Side-chain edits to a minibinder against a cysteine-rich CPCC domain protein

A tyrosine on a strand, the first of an adjacent pair, stands out in this site on the cysteine-rich CPCC domain-containing protein from Bacillota. The site also takes in a tryptophan-bearing helix and loops rich in acidic residues. The binder is a helical miniprotein of 93 residues.

Target sequence: MNRYDAILLISKDEVMKLDRGERESIILNWWGIDNENPMFDRLPWELQQEIVNEEEPLADIMDKKYDHLLIEAIMTEFVGVRNDYLSKRASQILNKEMRVEGEAEILFACPCCQYQTLEERGQYYICPVCFWEDDGNNQAERYSGPNHMTLQEGKNNFSKFGAVTESLAKSIKLDVKHRYSKIG

Starting binder sequence: SRLLEVIKLLKRVFKKLRGESDEVKQKMYKLLQEALLDGNVQEIIEKVKESDFSEEIKEAAVEFLSLYDKDKGFLSDAELKQIKQSLKRIIHQ

Predicted structure:
Amino acid sequence: MNRYDAILLISKDEVMKLDRGERESIILNWWGIDNENPMFDRLPWELQQEIVNEEEPLADIMDKKYDHLLIEAIMTEFVGVRNDYLSKRASQILNKEMRVEGEAEILFACPCCQYQTLEERGQYYICPVCFWEDDGNNQAERYSGPNHMTLQEGKNNFSKFGAVTESLAKSIKLDVKHRYSKIG
Amino acid sequence: SRLLEVIKLLKRVFKKLRGESDEVKQKMYKLLQEALLDGNVQEIIEKVKESDFSEEIKEAAVEFLSLYDKDKGFLSDAELKQIKQSLKRIIHQ
Repeated sequence: MNRYDAILLISKDEVMKLDRGERESIILNWWGIDNENPMFDRLPWELQQEIVNEEEPLADIMDKKYDHLLIEAIMTEFVGVRNDYLSKRASQILNKEMRVEGEAEILFACPCCQYQTLEERGQYYICPVCFWEDDGNNQAERYSGPNHMTLQEGKNNFSKFGAVTESLAKSIKLDVKHRYSKIG
Repeated sequence: SRLLEVIKLLKRVFKKLRGESDEVKQKMYKLLQEALLDGNVQEIIEKVKESDFSEEIKEAAVEFLSLYDKDKGFLSDAELKQIKQSLKRIIHQ
């Protein structure tokens, strides 16, 4: 199966697991997208019109019509994710051996944890593995305003807690390190 | 929740910017990003008030910044990261 079909399958499975709060958070976070976002044209026409014409969802956020938006939003989390991870997840969902094929999107290494998670360096992307916010710095002793620490302090905290701060460690997804390649 | 209300007001800012040029949208993005990256939120509120944005856009931005400034001390590190991620999604969609 190709990457797109695998990511879609996995994302549909993830939507089924969301609780009310998680659904509301994602729906409101993505509400107001328009045709500048490629995902918009993949939504059902009625949902497209609701997003454009209404400041908020008209129906209860548990209504299944919003699943289309949730699926598209969750699919963005799998950009650059390894084919072997997608194969494992697709195989578990389908209860049979599945092989995902295709070229994974190119990601850059996070300077804190060395996992390849960043779409672009120096654009304040937040690494999903360690929660380092990438200001483009590679120098260990240089203070990072967004992270409130030096890069070396971030590396030490990641080694100790599994994230740039102890409080963020509990927000890390359990399988996140299996999603991405690591340099070094 | 506090997080959801903050994100709602952030989204409302960019909904009011619908139809503005990319230059106007990027100007607002840079101001909001500065606030979220340890900027002095009150100074950024004054920059918004003194700007050439429409009054409707200024009002929405000031409402977001005021709520963020009030509530940021009650939000967890993870919740603060979610606000930053929401802003990046708006710009990189």

All structures and outcomes are computed rather than measured, with each effect inferred by comparing predicted interfaces. Every mutant is made from the parent sequence, meaning the best design so far, and is judged against it.

Mutant 1. K84R changes binder Lys84 on helix 5, which lies against target Glu133 and forms a salt bridge with it. For K84R, the model expects binding to hold. Arginine keeps the bridge and adds a hydrogen bond to the backbone of target Pro146. Either positive side chain seems to satisfy the glutamate, and the parent sequence is unchanged.

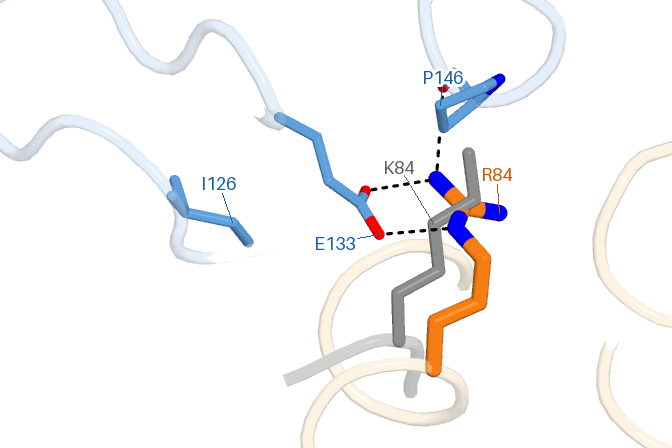
K84R beside target Ile126, Glu133 and Pro146, with the old side chain gray, the new one orange and target residues blue. Throughout, dashed lines are the polar contacts of just the one model drawn; a bond that most other predictions lack is treated as absent in the text.

Mutant 2. S86Q lengthens binder Ser86 on helix 5, which hydrogen-bonds to target Asn29. The S86Q variant is predicted to bind the target as well as the parent sequence does. Glutamine bonds to both the side chain and backbone of Asn29, but elaborating an existing polar contact apparently adds little. Serine stays.

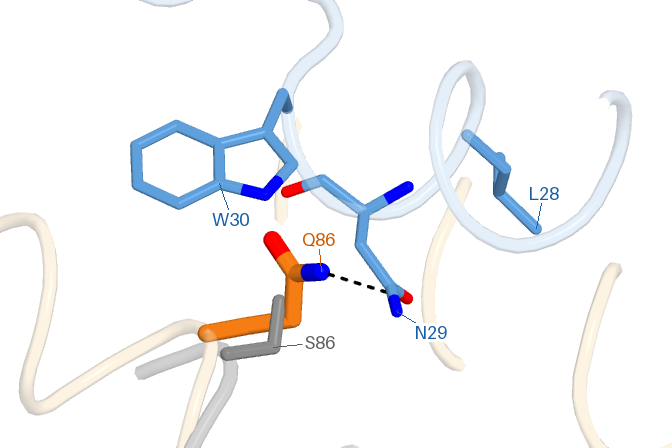
S86Q with target Leu28, Asn29 and Trp30.

Mutant 3. K84F puts an aromatic ring in place of binder Lys84, the salt-bridge partner of target Glu133. K84F vs. the parent sequence: weaker in prediction. Phenylalanine finds no lasting contact, the binder shifts, and its Leu37 leaves target Tyr124 and Pro146. The charge pair probably helps hold this side of the interface in place. The edit is dropped.

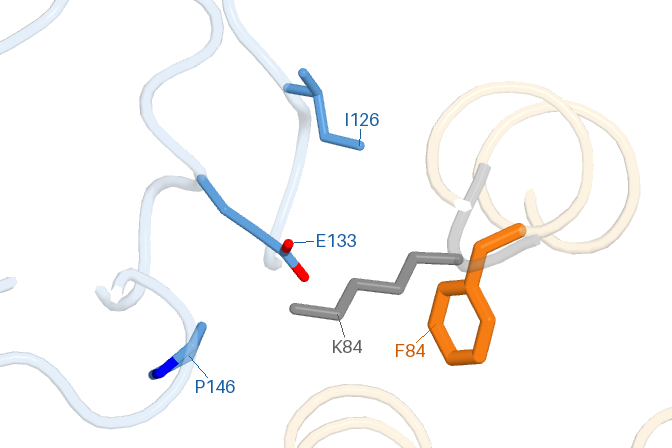
K84F with target Ile126, Glu133 and Pro146.

Mutant 4. R89Y replaces binder Arg89 on helix 5, which rests on target Trp30. R89Y is predicted to be neutral for binding. Tyrosine keeps that contact and extends to target Asn29, but the wider coverage brings no evident benefit, and the edit is not kept.

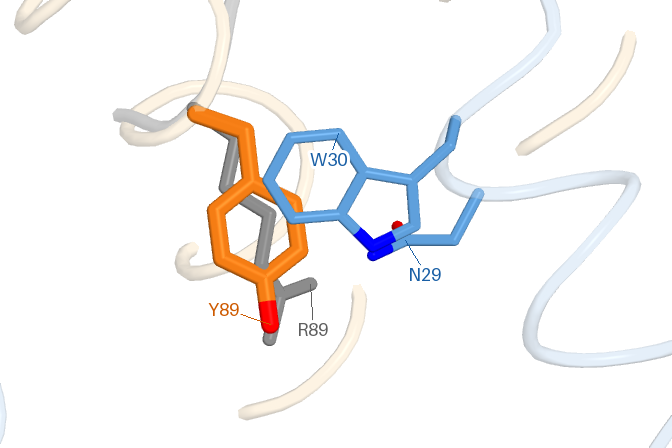
R89Y with target Asn29 and Trp30.

Mutant 5. R89I exchanges the same binder arginine, lying on target Trp30, for a short, branched hydrocarbon. For R89I, the model expects binding to rise sharply. Ile89 sits against target Asn29 and Trp30, and binder Ile7 now reaches target Leu28. Tyrosine touches the same residues without benefit, so the likely advantage is the fit of a compact, wholly nonpolar side chain. This mutant becomes the parent sequence.

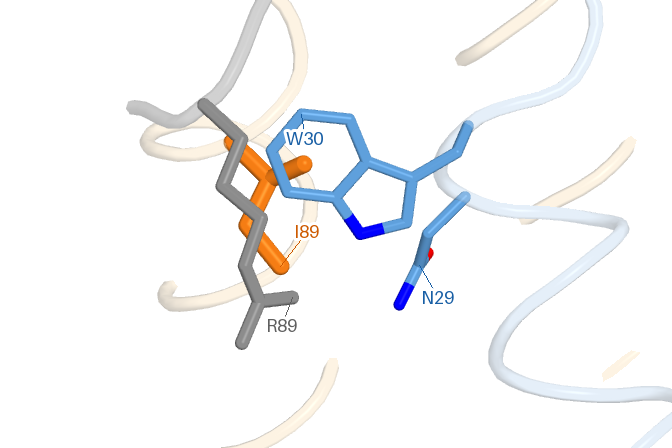
R89I with target Asn29 and Trp30.

Mutant 6. D38E extends binder Asp38, a loop residue that touches and hydrogen-bonds to target His148. The D38E variant is modelled as an equally good binder. Glutamate has no settled partner on the target, which suggests that the histidine contact is dispensable or offset by small gains elsewhere. Aspartate stays.

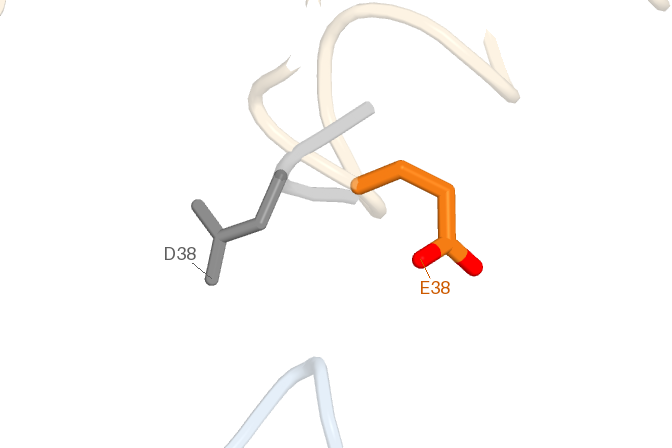
D38E, with the old binder laid onto the new pose and no target residue near enough to draw.

Mutant 7. K81W+K84A removes two lysines from binder helix 5, both salt-bridged to target Glu133. Lys81 also lies along target Ile126, Phe131 and Leu168 and bonds to the Phe131 backbone. K81W+K84A vs. the parent sequence: weaker, as computed. Tryptophan retains packing with Ile126 and Phe131, while alanine makes no stable contact. Losing the charge pairing is a plausible cause, though the two edits cannot be separated here. Neither is kept.

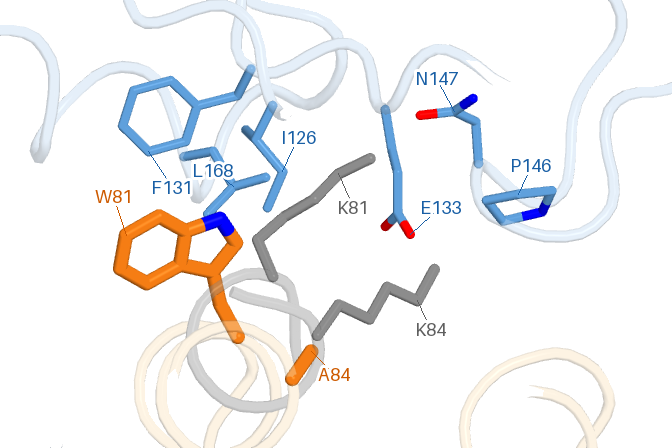
K81W+K84A with target Ile126, Phe131, Glu133, Pro146, Asn147 and Leu168.

Mutant 8. A78E adds an acid at binder Ala78 on helix 5, which only grazes target Leu168 and Ser171. A78E is neutral for predicted binding. Glutamate gains a hydrogen bond to Ser171, perhaps worth no more than the bonds to water it replaces. Alanine stays.

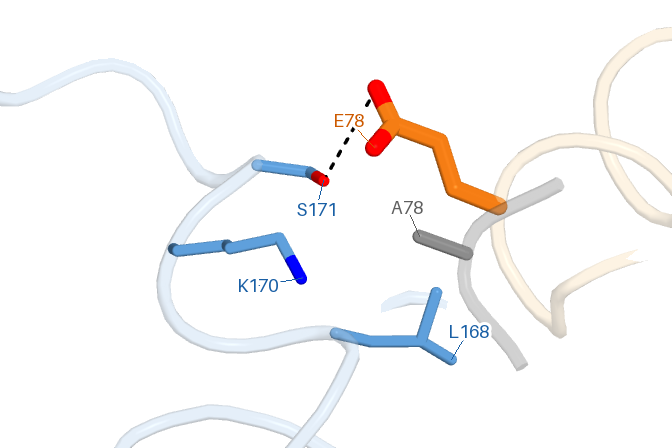
A78E with target Leu168, Lys170 and Ser171.

Mutant 9. K15H alters binder Lys15 on helix 1, which in the parent sequence forms a salt bridge with target Glu55. For K15H, the model expects binding to hold. Histidine remains against Glu55 without the bridge. New contacts elsewhere, including binder Lys11 on target Trp31, may compensate. The edit is not carried forward.

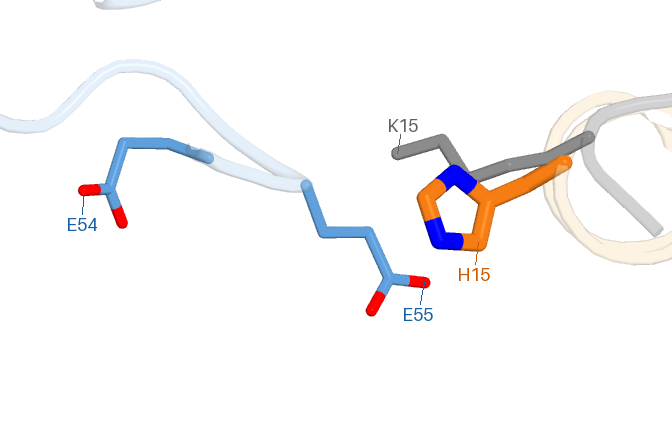
K15H with target Glu54 and Glu55.

Mutant 10. K84M swaps binder Lys84, paired with target Glu133, for an uncharged chain of similar length. The K84M variant is predicted to be a far worse binder than the parent sequence. Methionine hardly meets Glu133, and no other contacts change. With arginine tolerated and phenylalanine unfavorable, this points to positive charge as the property that matters here. Lysine stays.

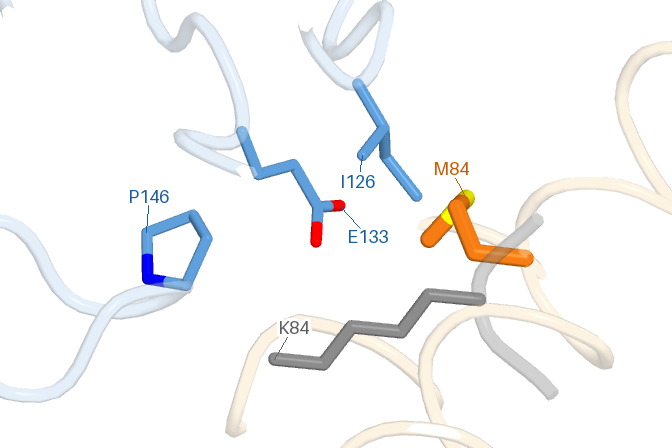
K84M with target Ile126, Glu133 and Pro146.

Mutant 11. K11N shortens binder Lys11 on helix 1, which lies over target Leu28 and Asn29 and bonds to the backbones of Asn29 and Trp31. K11N vs. the parent sequence: stronger in prediction. Asparagine sits against target Leu28 and Trp31 and bonds to the Gly32 backbone, while binder Lys15 also engages Trp31. A short amide may let helix 1 settle more snugly along this stretch of main chain. K11N joins R89I in the parent sequence.

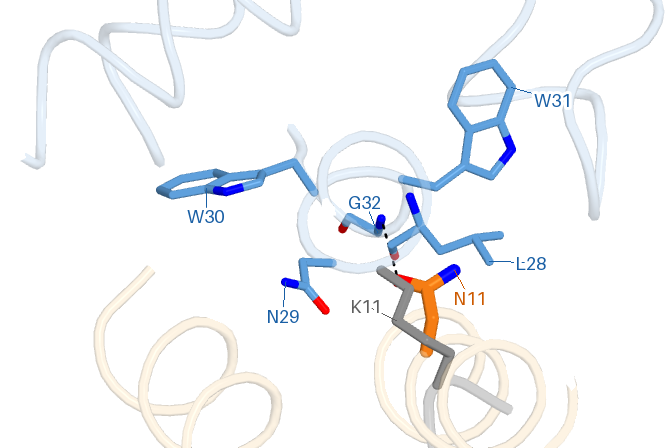
K11N with target Leu28, Asn29, Trp30, Trp31 and Gly32.

Mutant 12. L10M changes binder Leu10 on helix 1, which has no persistent contact with the target. L10M is expected to be neutral for binding. Methionine likewise stays out of the interface, so this conservative swap probably matters little to the target. Leucine stays.

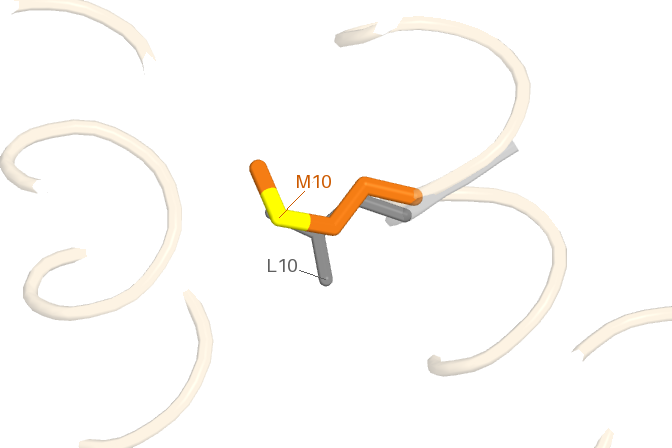
L10M, with no target residue near enough to draw.

Mutant 13. K88N+I90N places two asparagines near the end of binder helix 5. Lys88 touches target Tyr124 and bonds to the Gln123 backbone, while Ile90 just brushes target Asn29. For K88N+I90N, the model expects binding to rise. Asn88 bonds to the Tyr124 backbone, and Asn90 lightly meets target Gly32 and Ile33. Farther off, binder Asn11 gains a bond to the backbone of target Leu28. Better pairing with the main chain may explain the gain, but neither edit can be credited alone. Both enter the parent sequence.

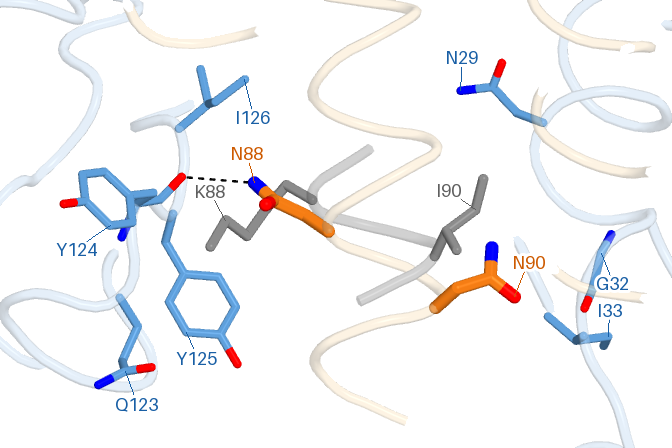
K88N+I90N with target Asn29, Gly32, Ile33, Gln123, Tyr124, Tyr125 and Ile126.

Mutant 14. R18K replaces binder Arg18, a loop residue that forms a salt bridge with target Asp34 and bonds to the backbones of target Ile33 and Val52. The R18K variant is predicted to match the parent sequence as a binder. Lysine keeps only packing against Val52, and the contacts do not explain why the losses cost so little. Arginine stays.

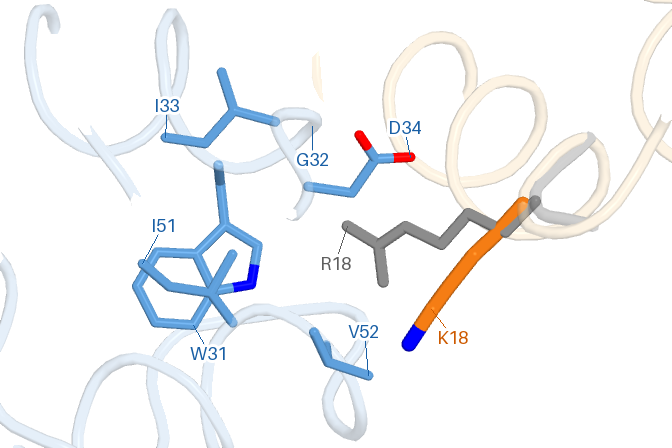
R18K with target Trp31, Gly32, Ile33, Asp34, Ile51 and Val52.

Mutant 15. N11E+H92K edits binder helices 1 and 5. Asn11 bonds to the backbones of target Leu28 and Gly32 and touches Trp31, while His92 bonds to the backbone of target Gln123 and touches Tyr125. N11E+H92K vs. the parent sequence: weaker, as modelled. Glu11 keeps only its Gly32 contacts, and Lys92 trades Gln123 for a salt bridge with target Glu119. A carboxylate cannot donate hydrogen bonds as an amide does and may be unwelcome near acidic loops, but either edit could be responsible. Both are dropped.

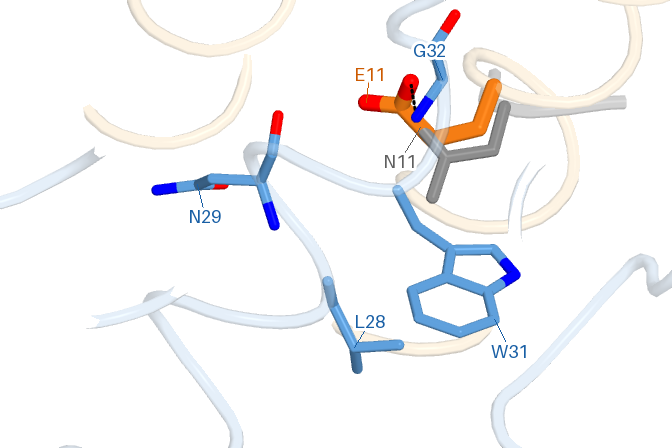
N11E with target Leu28, Asn29, Trp31 and Gly32.

Mutant 16. L37F enlarges binder Leu37 on helix 2, which rests against target Tyr124 and Pro146. L37F is computed to be neutral for binding. Phenylalanine keeps both partners and also reaches target Glu133. The patch seems to accept either nonpolar shape, and leucine stays.

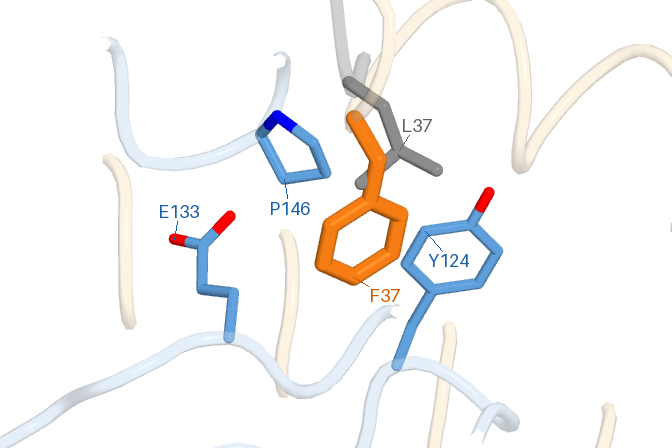
L37F with target Tyr124, Glu133 and Pro146.

Mutant 17. Q85A trims binder Gln85 on helix 5, which in the parent sequence only skims target Asn29 and Ile126. For Q85A, the model expects binding to hold. Alanine makes the same faint contacts, suggesting that the amide contributes little. The edit is not kept.

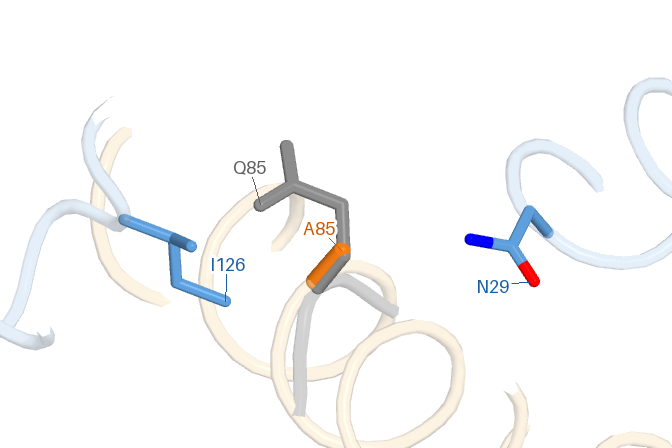
Q85A with target Asn29 and Ile126.

Mutant 18. K8N removes the charge of binder Lys8 on helix 1, which touches target Leu28 and forms a salt bridge with target Glu56. The K8N variant is predicted to be as good a binder as the parent sequence. Asparagine retains only packing against Glu56. This ion pair may be worth little because water competes for both charges. Lysine stays.

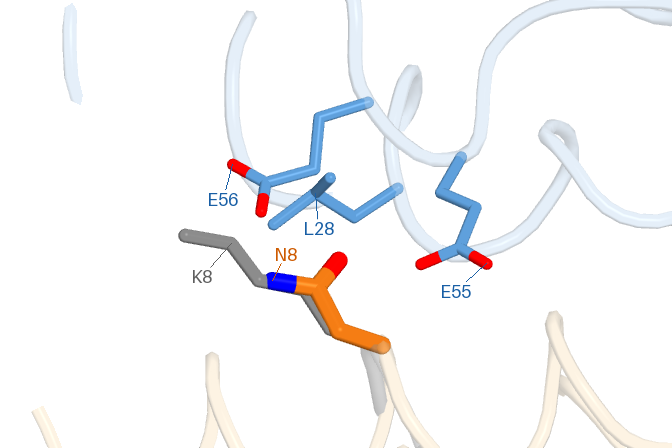
K8N with target Leu28, Glu55 and Glu56.

The best design overall is K11N+K88N+R89I+I90N. It is predicted to bind far better than the starting design, and its interface is modelled with confidence.

Final binder sequence: SRLLEVIKLLNRVFKKLRGESDEVKQKMYKLLQEALLDGNVQEIIEKVKESDFSEEIKEAAVEFLSLYDKDKGFLSDAELKQIKQSLNINIHQ

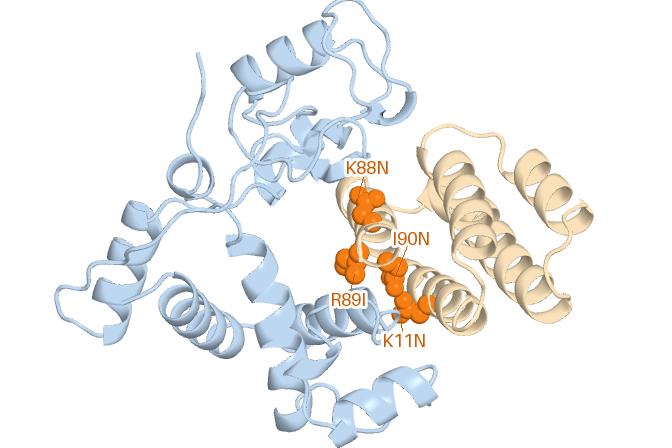
The final complex, with the target pale blue, the binder pale orange and side chains that differ from the start as orange spheres.

The predictions favor a binder that holds this target mainly through helices 1 and 5. On helix 5, they call for a compact nonpolar side chain at position 89, against target Asn29 and Trp30, where isoleucine does much more than arginine or tyrosine. Position 84 needs a positive charge, lysine or arginine, facing target Glu133. Binder Lys81 shares that glutamate, although its own contribution is not isolated.

Along the target's main chain, the predictions favor short amides: asparagine at binder position 11, beside target Leu28, Trp31 and Gly32, and asparagines at binder positions 88 and 90, which are supported only as a pair. Binder positions 8, 10, 15, 18, 37, 38, 78, 85 and 86 each tolerate the one substitution tried, so a hydrogen bond or salt bridge gained or lost is not by itself a guide to predicted affinity. The changes to avoid are an uncharged residue at position 84, alone or together with the loss of Lys81, and the combination of glutamate at position 11 with lysine at position 92.